Substitutions in an antibody Fv against an XRE family regulator

The target is an XRE family transcriptional regulator from Alphaproteobacteria.

Target sequence, whose residues take no prefix: MIPSQCIAARELLRLSQEQLADMADLSISTIDDFEQGRPVPDCLVATIQVALEAAGVEFIPESGGRPGVHLMKHR

Starting Fv, numbered sequentially along its heavy (H:) and light (L:) chains: VH: EVQLQQSGAELVRPGSSVKISCKGSGYTSTSNTMNWVKQRPGQGLEWIGQINPAHGYANYNGKFKGKATLTADKSSSTAYMQLSSLTSEDSAVYFCASKNINLGRGLHFWGQGTSVTVSS VL: DIVLTQSPASLTVSLGQRATISCRASESLLDGDVIDLHWYQQKPGQPPKLLIYRASNLASGIPARFSGSGSRTDFTLTINPVEADDVATYYCQQTKDDIKTFGGGTKLEIK

The two are predicted to dock like this:
């Protein structure tokens, strides 16, 4: 997951950085640092990604293209 | 109603390890991150770390890295803390605690505490 | 790590009086638009109980005689009026950093 995917995922879920921080149990500053491209430990990036995936986001790496995100269908 | 039930008191020898559990029930929220807090007799509270069972990643106070290991079993709603290489400094009451997502990041739900006594 | 310094270490007040407990942080606890400072009460043999979350919000079931105030680094828990049931130790906690920390505690006694 890259910063632009995190921003896009939050927008798809209609979440503020505060709400994502609460879901991931991280500081708001950690979310903002990652989204601004500042260094964040890989384990914390993984924590954010899994929180977003648990909320229904699928991260799509495109072969040779731009990475994307979308919502998974509701069951 | 959310309830956190911890395993019973432990009397252990120096140099050994102990694993204590915290079982959650009654959750109505998607957050089940479990925090662990140490309190030595007559002393203040120390945050050890937290684990989110949804992804299994733990975050530790640096003081407890190498001392405490946090794990979780999502299917049983149970979090665990293992303490290794026990010394008298590890004799304390250990609490598990979790937030209520509607009350910010404060720890609203607390277990009853597990007493660990390291005896020579 | 963010250090929280509570003062006083112990406090003795008369019933019906105001008690004021201070918590000072080594850096600002502002995290986005919120202040990540919480207050707990702990009676002997019991786990801590959340009183105030995010500096000034009263937790569910806590009497209105408890209040919190402060900004960025300087925070106050106020108990007014003090009742006999308030004999306990009070802790502040910050959750602004990913490494959470507690203050050293303030013991409240009634004369």
């Amino acid at each position: 997951m890259i910063p632009s995917q995190c921003i896009a995922a939050r927008e798809l879920l209609r979440l503020s950085q505060e709400q994502l921080a609460d879901m991931a149990d991280l500081s708001i500053s950690t979310i903002d640092d990652f989204e601004q491209g500042r260094p964040v430990p890989d384990c914390l990036v993984a924590t954010i990604q899994v929180a977003l995936e648990a909320a229904g986001v699928e991260f799509i790496p495109e072969s040779g293209g731009r990475p994307g995100v979308h919502l998974m269908k509701h069951r | 109603e959310v309830q956190l039930q911890q395993s019973g008191a432990e009397l252990v020898r120096p140099g050994s390890s102990v694993k204590i559990s915290c079982k959650g029930s009654g959750y109505t929220s998607t957050s089940n991150t479990m925090n662990w807090v140490k309190q030595r007799p007559g002393q203040g509270l120390e945050w050890i770390g937290q684990i989110n069972p949804a992804h299994g990643y733990a975050n530790y106070n640096g003081k407890f890295k190498g001392k405490a290991t946090l794990t979780a079993d999502k299917s049983s709603s149970t979090a665990y803390m293992q303490l290794s290489s026990l010394t008298s400094e590890d004799s304390a009451v250990y609490f598990c605690a979790s937030k209520n997502i509607n009350l910010g990041r404060g720890l609203h739900f607390w277990g009853q505490g597990t007493s660990v006594t390291v005896s020579s | 790590d963010i250090v929280l310094t509570q003062s006083p270490a112990s406090l003795t007040v008369s019933l019906g009086q105001r008690a004021t407990i201070s918590c000072r942080a080594s850096e600002s606890l502002l995290d986005g638009d919120v202040i990540d400072l919480h207050w707990y009460q702990q009676k002997p043999g019991q786990p801590p109980k959340l009183l105030i979350y995010r500096a000034s919000n009263l937790a569910s079931g806590i009497p209105a005689r408890f209040s919190g105030s402060g900004s960025r680094t300087d925070f106050t828990l106020t108990i007014n009026p003090v009742e006999a049931d308030d004999v306990a130790t009070y802790y502040c906690q910050q959750t602004k950093d990913d490494i959470k920390t507690f203050g050293g505690g303030t013991k409240l006694e009634i004369k």

All structures and binding effects described here are computed, and none has been measured.

Round 1. The L:D31->T/L:K96->N variant is predicted to be inconsequential for binding. In CDR-L1, L:D31 lies against target S27 and I28 and hydrogen-bonds to S29 and the I28 and S29 backbone. Threonine keeps only the I28 packing, while L:V34 picks up E18. Position L:96 in CDR-L3 grazes the target with either side chain. The aspartate's hydrogen bonds seem dispensable, and the starting design remains the parent.

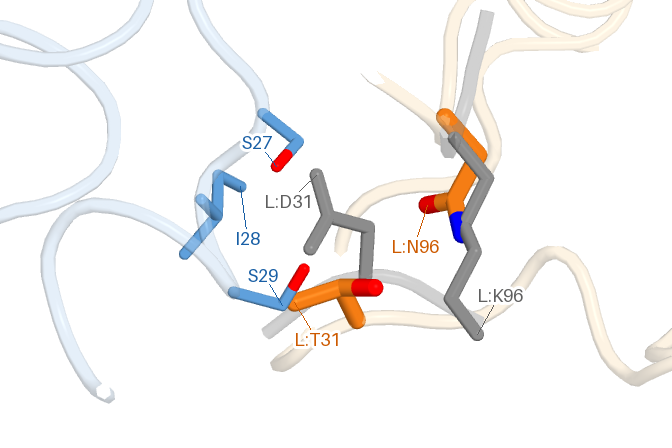
L:D31->T/L:K96->N beside S27, I28 and S29, with old side chains gray, new ones orange and target residues blue. Throughout, dashed lines are the polar contacts of just the one model drawn; only those that persist from model to model count as bonds in the text.

Round 2. Against this target, L:V34->N/L:D98->N is modelled to be as good a binder as the parent, which stays. L:N34 hydrogen-bonds to E18, which the valine only brushes. In CDR-L3, L:N98 preserves the aspartate's packing on L26 and its bonds to T30 and the S27 backbone, but loses the S27 side chain. Since the two residues are nearly the same shape, geometry may matter more than charge here.

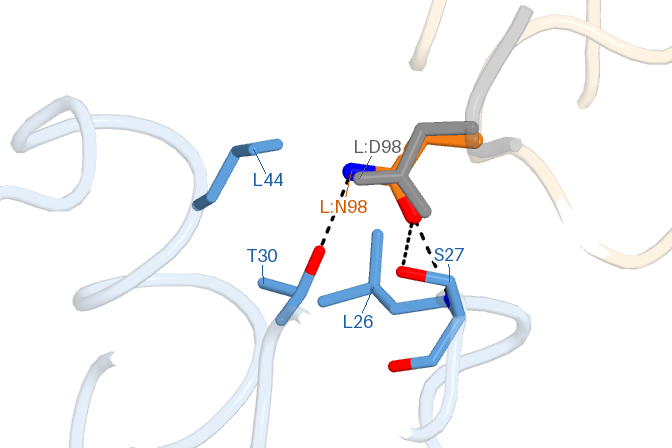
L:D98->N with target L26, S27, T30 and L44.

Round 3. In predicted binding, L:D31->V/L:K96->N is neither a gain nor a loss, and it is not kept. Valine rests on I28 much as threonine does, and L:N96 again skims S27. A valine side chain cannot hydrogen-bond, which strengthens the case that the polar contacts of L:D31 contribute little overall.

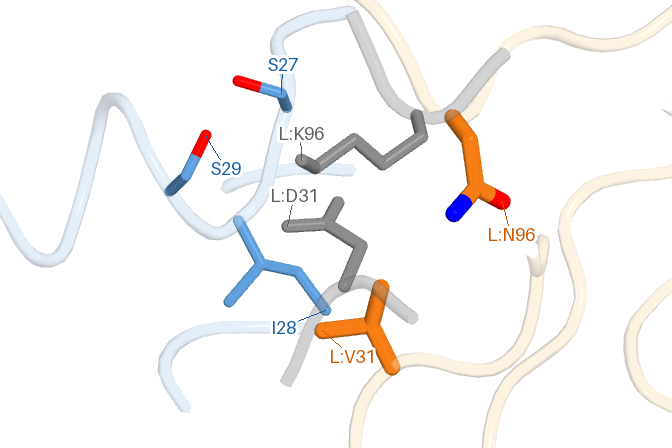
L:D31->V/L:K96->N with target S27, I28 and S29.

Round 4. H:K99->D is computed to be detrimental and is dropped. This CDR-H3 lysine forms a salt bridge with D25 and a hydrogen bond to the D22 backbone, whereas the variant cannot be placed reliably on the target. Putting a carboxylate next to these acidic residues probably turns attraction into repulsion.

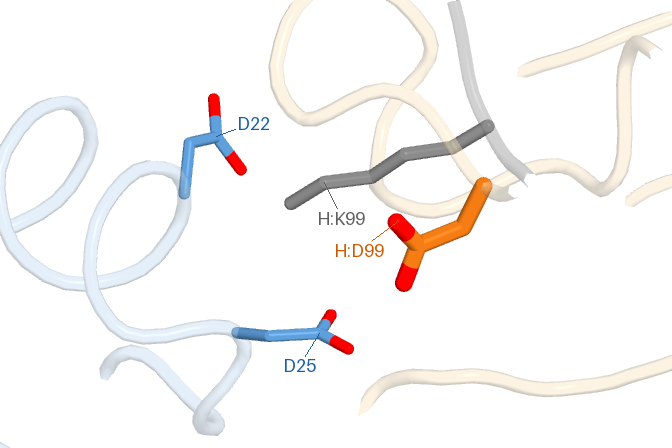
H:K99->D laid onto the earlier design's pose, with target D22 and D25.

Round 5. The L:K96->Y variant is expected to be a worse binder than the parent and is set aside. The lysine only grazes S27 and S29, and the variant's binding mode is uncertain, so the contacts do not explain the loss. Asparagine is tolerated here in rounds 1 and 3, suggesting that the trouble lies in the ring's bulk more than the missing charge.

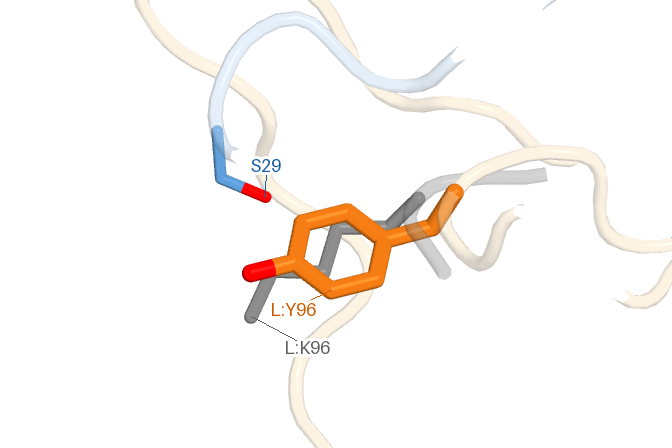
L:K96->Y with target S29.

Round 6. For modelled binding, L:D31->P is neither an advance nor a setback, so the parent stands. Proline gives up all steady contact with the stretch from S27 to S29. Elsewhere, H:R105 gains a hydrogen bond to the A21 backbone and the L:D33 backbone bonds to E18, while H:T33 leaves D25 and L:R54 loses its bridge to E18. These shifts may roughly cancel.

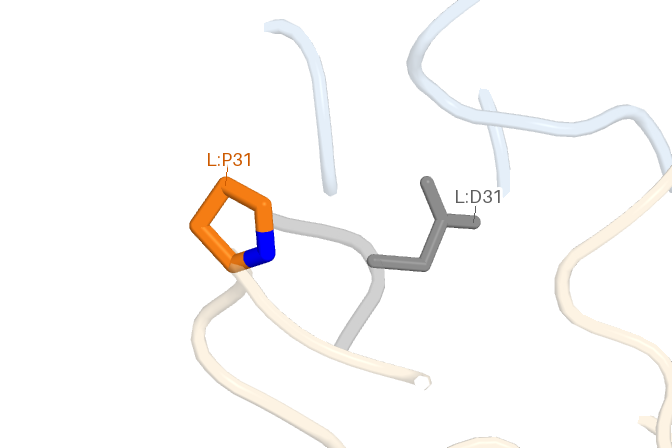
L:D31->P with the old binder laid onto the new pose and no target residue close enough to draw.

Round 7. L:D31->N comes out as inconsequential in the prediction and is not adopted. Asparagine retains the packing on I28, but not the S27 contact or the hydrogen bonds to I28 and S29. Perhaps those bonds only just repay the cost of stripping water from the aspartate, which would fit this position's tolerance.

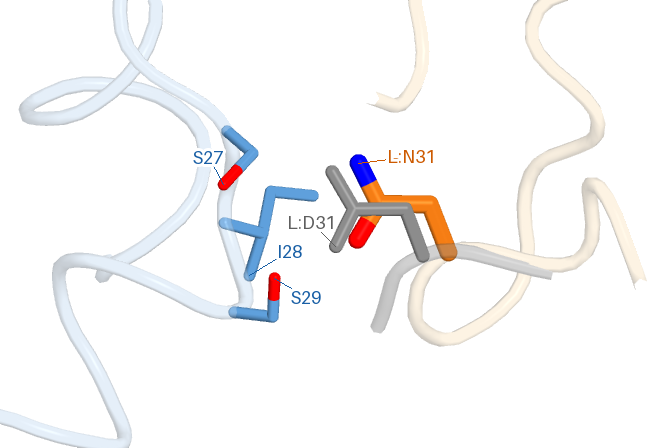
L:D31->N with target S27, I28 and S29.

Round 8. The H:Y57->I variant is predicted to be a better binder than the parent and takes its place. Both side chains pack from CDR-H2 against A46 on a target helix, and H:K99 gains a salt bridge to D22. A compact aliphatic group may sit better on this small nonpolar surface, letting CDR-H3 settle against the acidic patch.

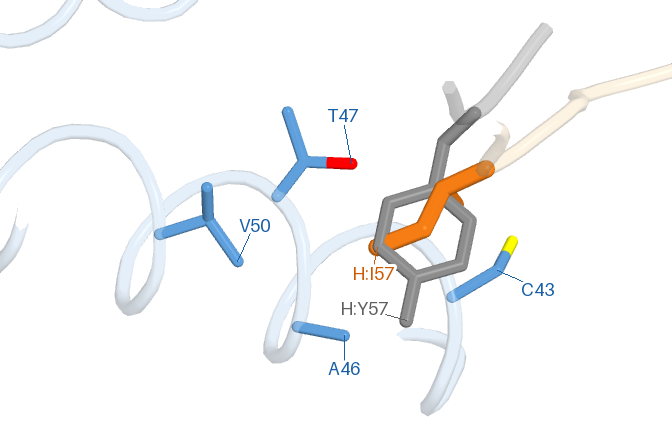
H:Y57->I with target C43, A46, T47 and V50.

Round 9. In terms of computed binding, H:K99->Y/L:D98->V is a step backward and is discarded. In the current parent, H:K99 bridges to D22, bonds to its backbone and lies against D25, while L:D98 is modelled against L44. The variant has no dependable pose. Losing the lysine's charge is a plausible cause, but its effect cannot be separated from that of the valine.

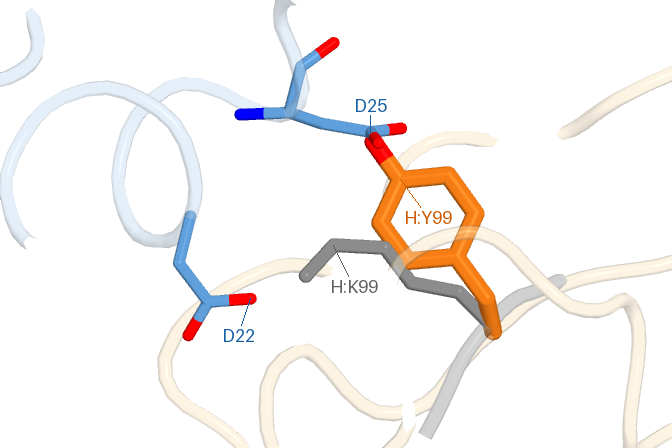
H:K99->Y laid onto the earlier design's pose, with target D22 and D25.

Round 10. H:K99->W is predicted to be detrimental, leaving the parent unchanged. An indole cannot reproduce the lysine's salt bridge to D22, and again no convincing complex emerges. Every variant that replaces this lysine fares worse, so the surface at D22 and D25 seems to need a slender, positively charged partner.

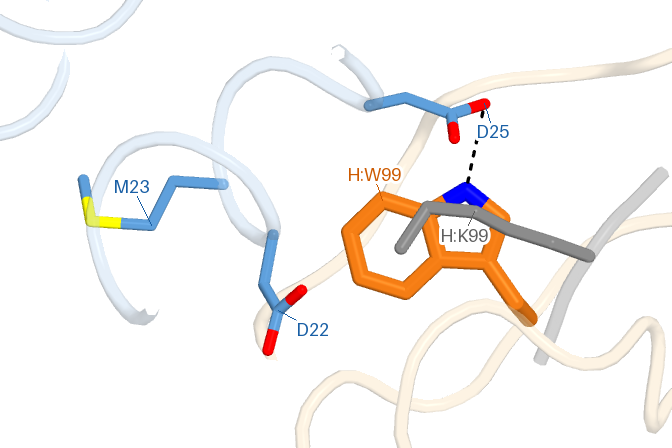
H:K99->W with target D22, M23 and D25.

Round 11. In modelled binding, H:N52->Q is an improvement and is carried forward. The CDR-H2 asparagine has no persistent target contact, while glutamine, one methylene longer, just reaches M23, T47 and V50. The H:G104 backbone also gains a hydrogen bond to D22 and H:R105 settles on D25, although the L:K96 backbone releases S27. The benefit may come as much from this reseating of CDR-H3 as from the glutamine's light touch.

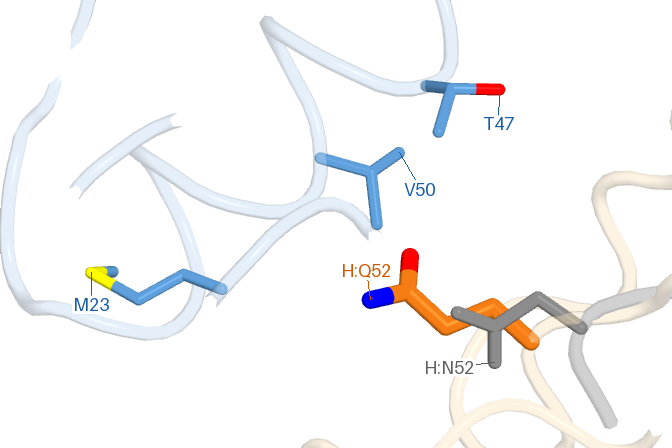
H:N52->Q with target M23, T47 and V50.

Round 12. For H:S29->Y, the computed effect is detrimental, and the parent is retained. Neither side chain at this CDR-H1 position holds on to the target. However, D22 loses its salt bridge to H:K99 and its hydrogen bonds to the H:N102 and H:G104 backbone. New links from L:R54 to D22 and from H:R105 to the L26 backbone apparently fail to compensate, so the harm looks indirect.

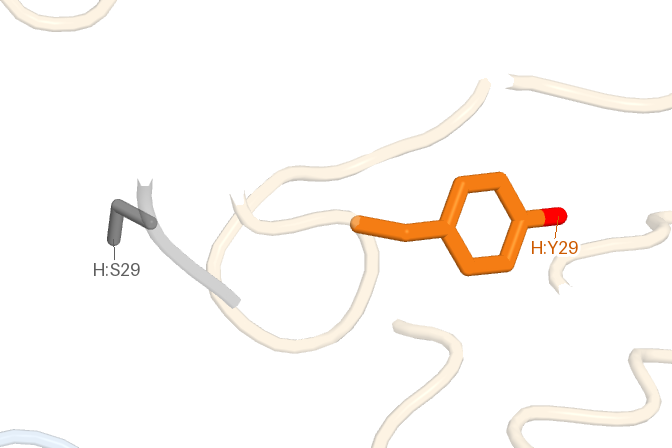
H:S29->Y with the old binder laid onto the new pose and no target residue close enough to draw.

Round 13. Against the target, H:H55->G is expected to be a better binder and becomes the parent. The histidine leans on V50, which glycine scarcely reaches, and no new contact accounts for the gain. Glycine might ease the CDR-H2 turn, or removing the ring might relieve crowding against the helix.

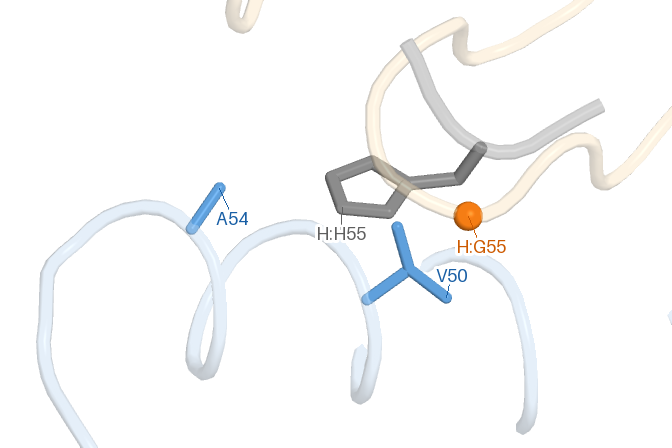
H:H55->G with target V50 and A54.

Round 14. On this parent, H:S29->Y is neither a gain nor a loss in predicted binding, and it is not kept. The position still makes no lasting target contact, but this time the CDR-H3 contacts with D22 survive and H:N35 gains a hydrogen bond to D25. The contrast with round 12 suggests that a substitution's cost can depend on the neighbouring loops.

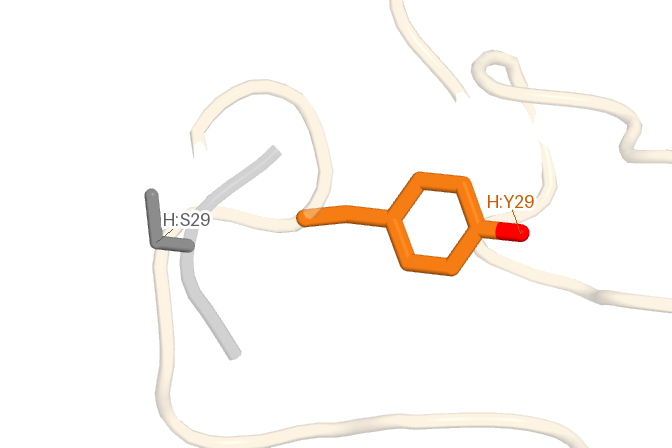
H:S29->Y, with no target residue near enough to be drawn.

Round 15. L:D98->E is computed to be strongly detrimental and is rejected. In this parent the aspartate sits on L26 and hydrogen-bonds to T30 and to the backbone and side chain of S27. Glutamate abandons all of that and lies against L44. Elsewhere, H:Q50 loses its bond to the D25 backbone, H:N59 its bond to T47 and H:K99 its packing on D22, although H:Q52 gains the T47 backbone and H:R105 gains D22. With the charge unchanged, the extra methylene probably overshoots a closely spaced polar site.

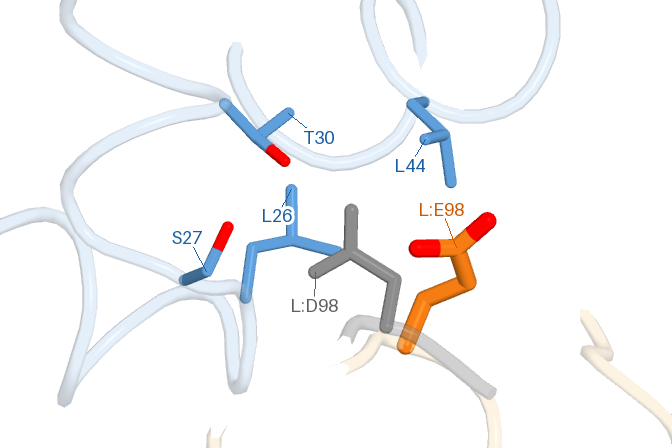
L:D98->E with target L26, S27, T30 and L44.

Round 16. The H:S31->A/H:P53->V variant is modelled as a better binder than the parent, and both substitutions go forward. In CDR-H1, serine brushes only M23, while alanine also skims A51 and A54. Position H:53 has no steady contact before or after, but its CDR-H2 neighbours adjust. H:Q52 packs against T47 and bonds to its backbone, and H:I57 trades T47 for C43. Meanwhile H:N59 loses its bond to T47 and L:D31 its packing on S27. Alanine may suit the nonpolar patch, or removing proline may free the loop, but neither can be credited alone.

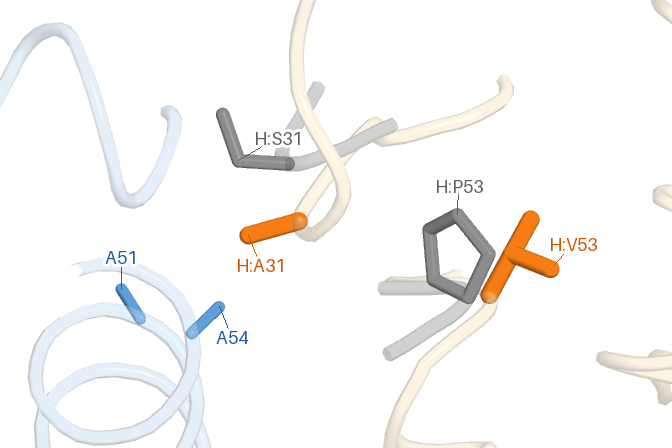
H:S31->A/H:P53->V with target A51 and A54.

Round 17. In expected binding, L:K100->N is level with the parent and is not taken up. The CDR-L3 lysine forms a salt bridge with D25, whereas asparagine makes no stable contact. The hydrogen bonds from H:G104 to D22 and from L:D98 to the S27 side chain also go, but L:D31 and the L:K96 backbone pick up S27, and L:D98 reaches L44. The bridge may be expendable because H:K99 and H:R105 already lie close to D25.

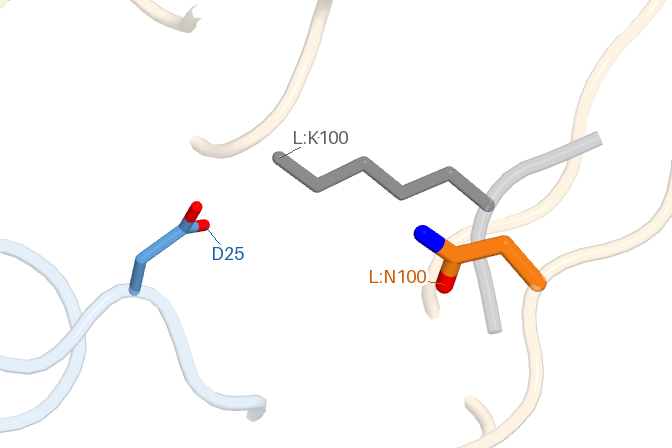
L:K100->N with target D25.

The best design overall comes from round 16 and carries H:S31->A/H:N52->Q/H:P53->V/H:H55->G/H:Y57->I, with the light chain unchanged. It is predicted to bind far better than the start, and its interface is modelled with confidence.

Final sequence: VH: EVQLQQSGAELVRPGSSVKISCKGSGYTSTANTMNWVKQRPGQGLEWIGQIQVAGGIANYNGKFKGKATLTADKSSSTAYMQLSSLTSEDSAVYFCASKNINLGRGLHFWGQGTSVTVSS VL: DIVLTQSPASLTVSLGQRATISCRASESLLDGDVIDLHWYQQKPGQPPKLLIYRASNLASGIPARFSGSGSRTDFTLTINPVEADDVATYYCQQTKDDIKTFGGGTKLEIK

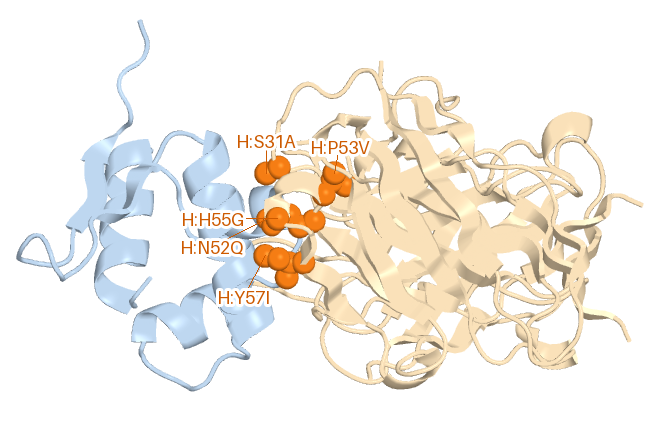
The whole final complex, with the target pale blue, the binder pale orange and side chains that differ from the start as orange spheres.

The predictions favor a binder that meets the target's acidic E18, D22 and D25 with positive charge. Lysine at H:99 appears central, bridging to D22, while H:R105 pairs with D25 and L:R54 with E18. The H:N102 and H:G104 backbone adds hydrogen bonds to D22, and H:T33 and H:Q50 hold D25. Next door, the site formed by L26, S27 and T30 favors a short polar side chain at L:98, either aspartate or, apparently, asparagine.

Along the helix from C43 to A54, the predictions favor a CDR-H2 with less bulk at its tip: glycine at H:55, isoleucine at H:57 against C43 and A46, and a glutamine at H:52 long enough to reach T47 and V50. Alanine at H:31 and valine at H:53 are favored as a pair. L:31 accepts varied side chains and L:100 can lose its charge, with little predicted effect. The changes to avoid are acidic or aromatic residues at H:99, tyrosine at L:96, tyrosine at H:29 (neutral at best) and, above all, glutamate at L:98.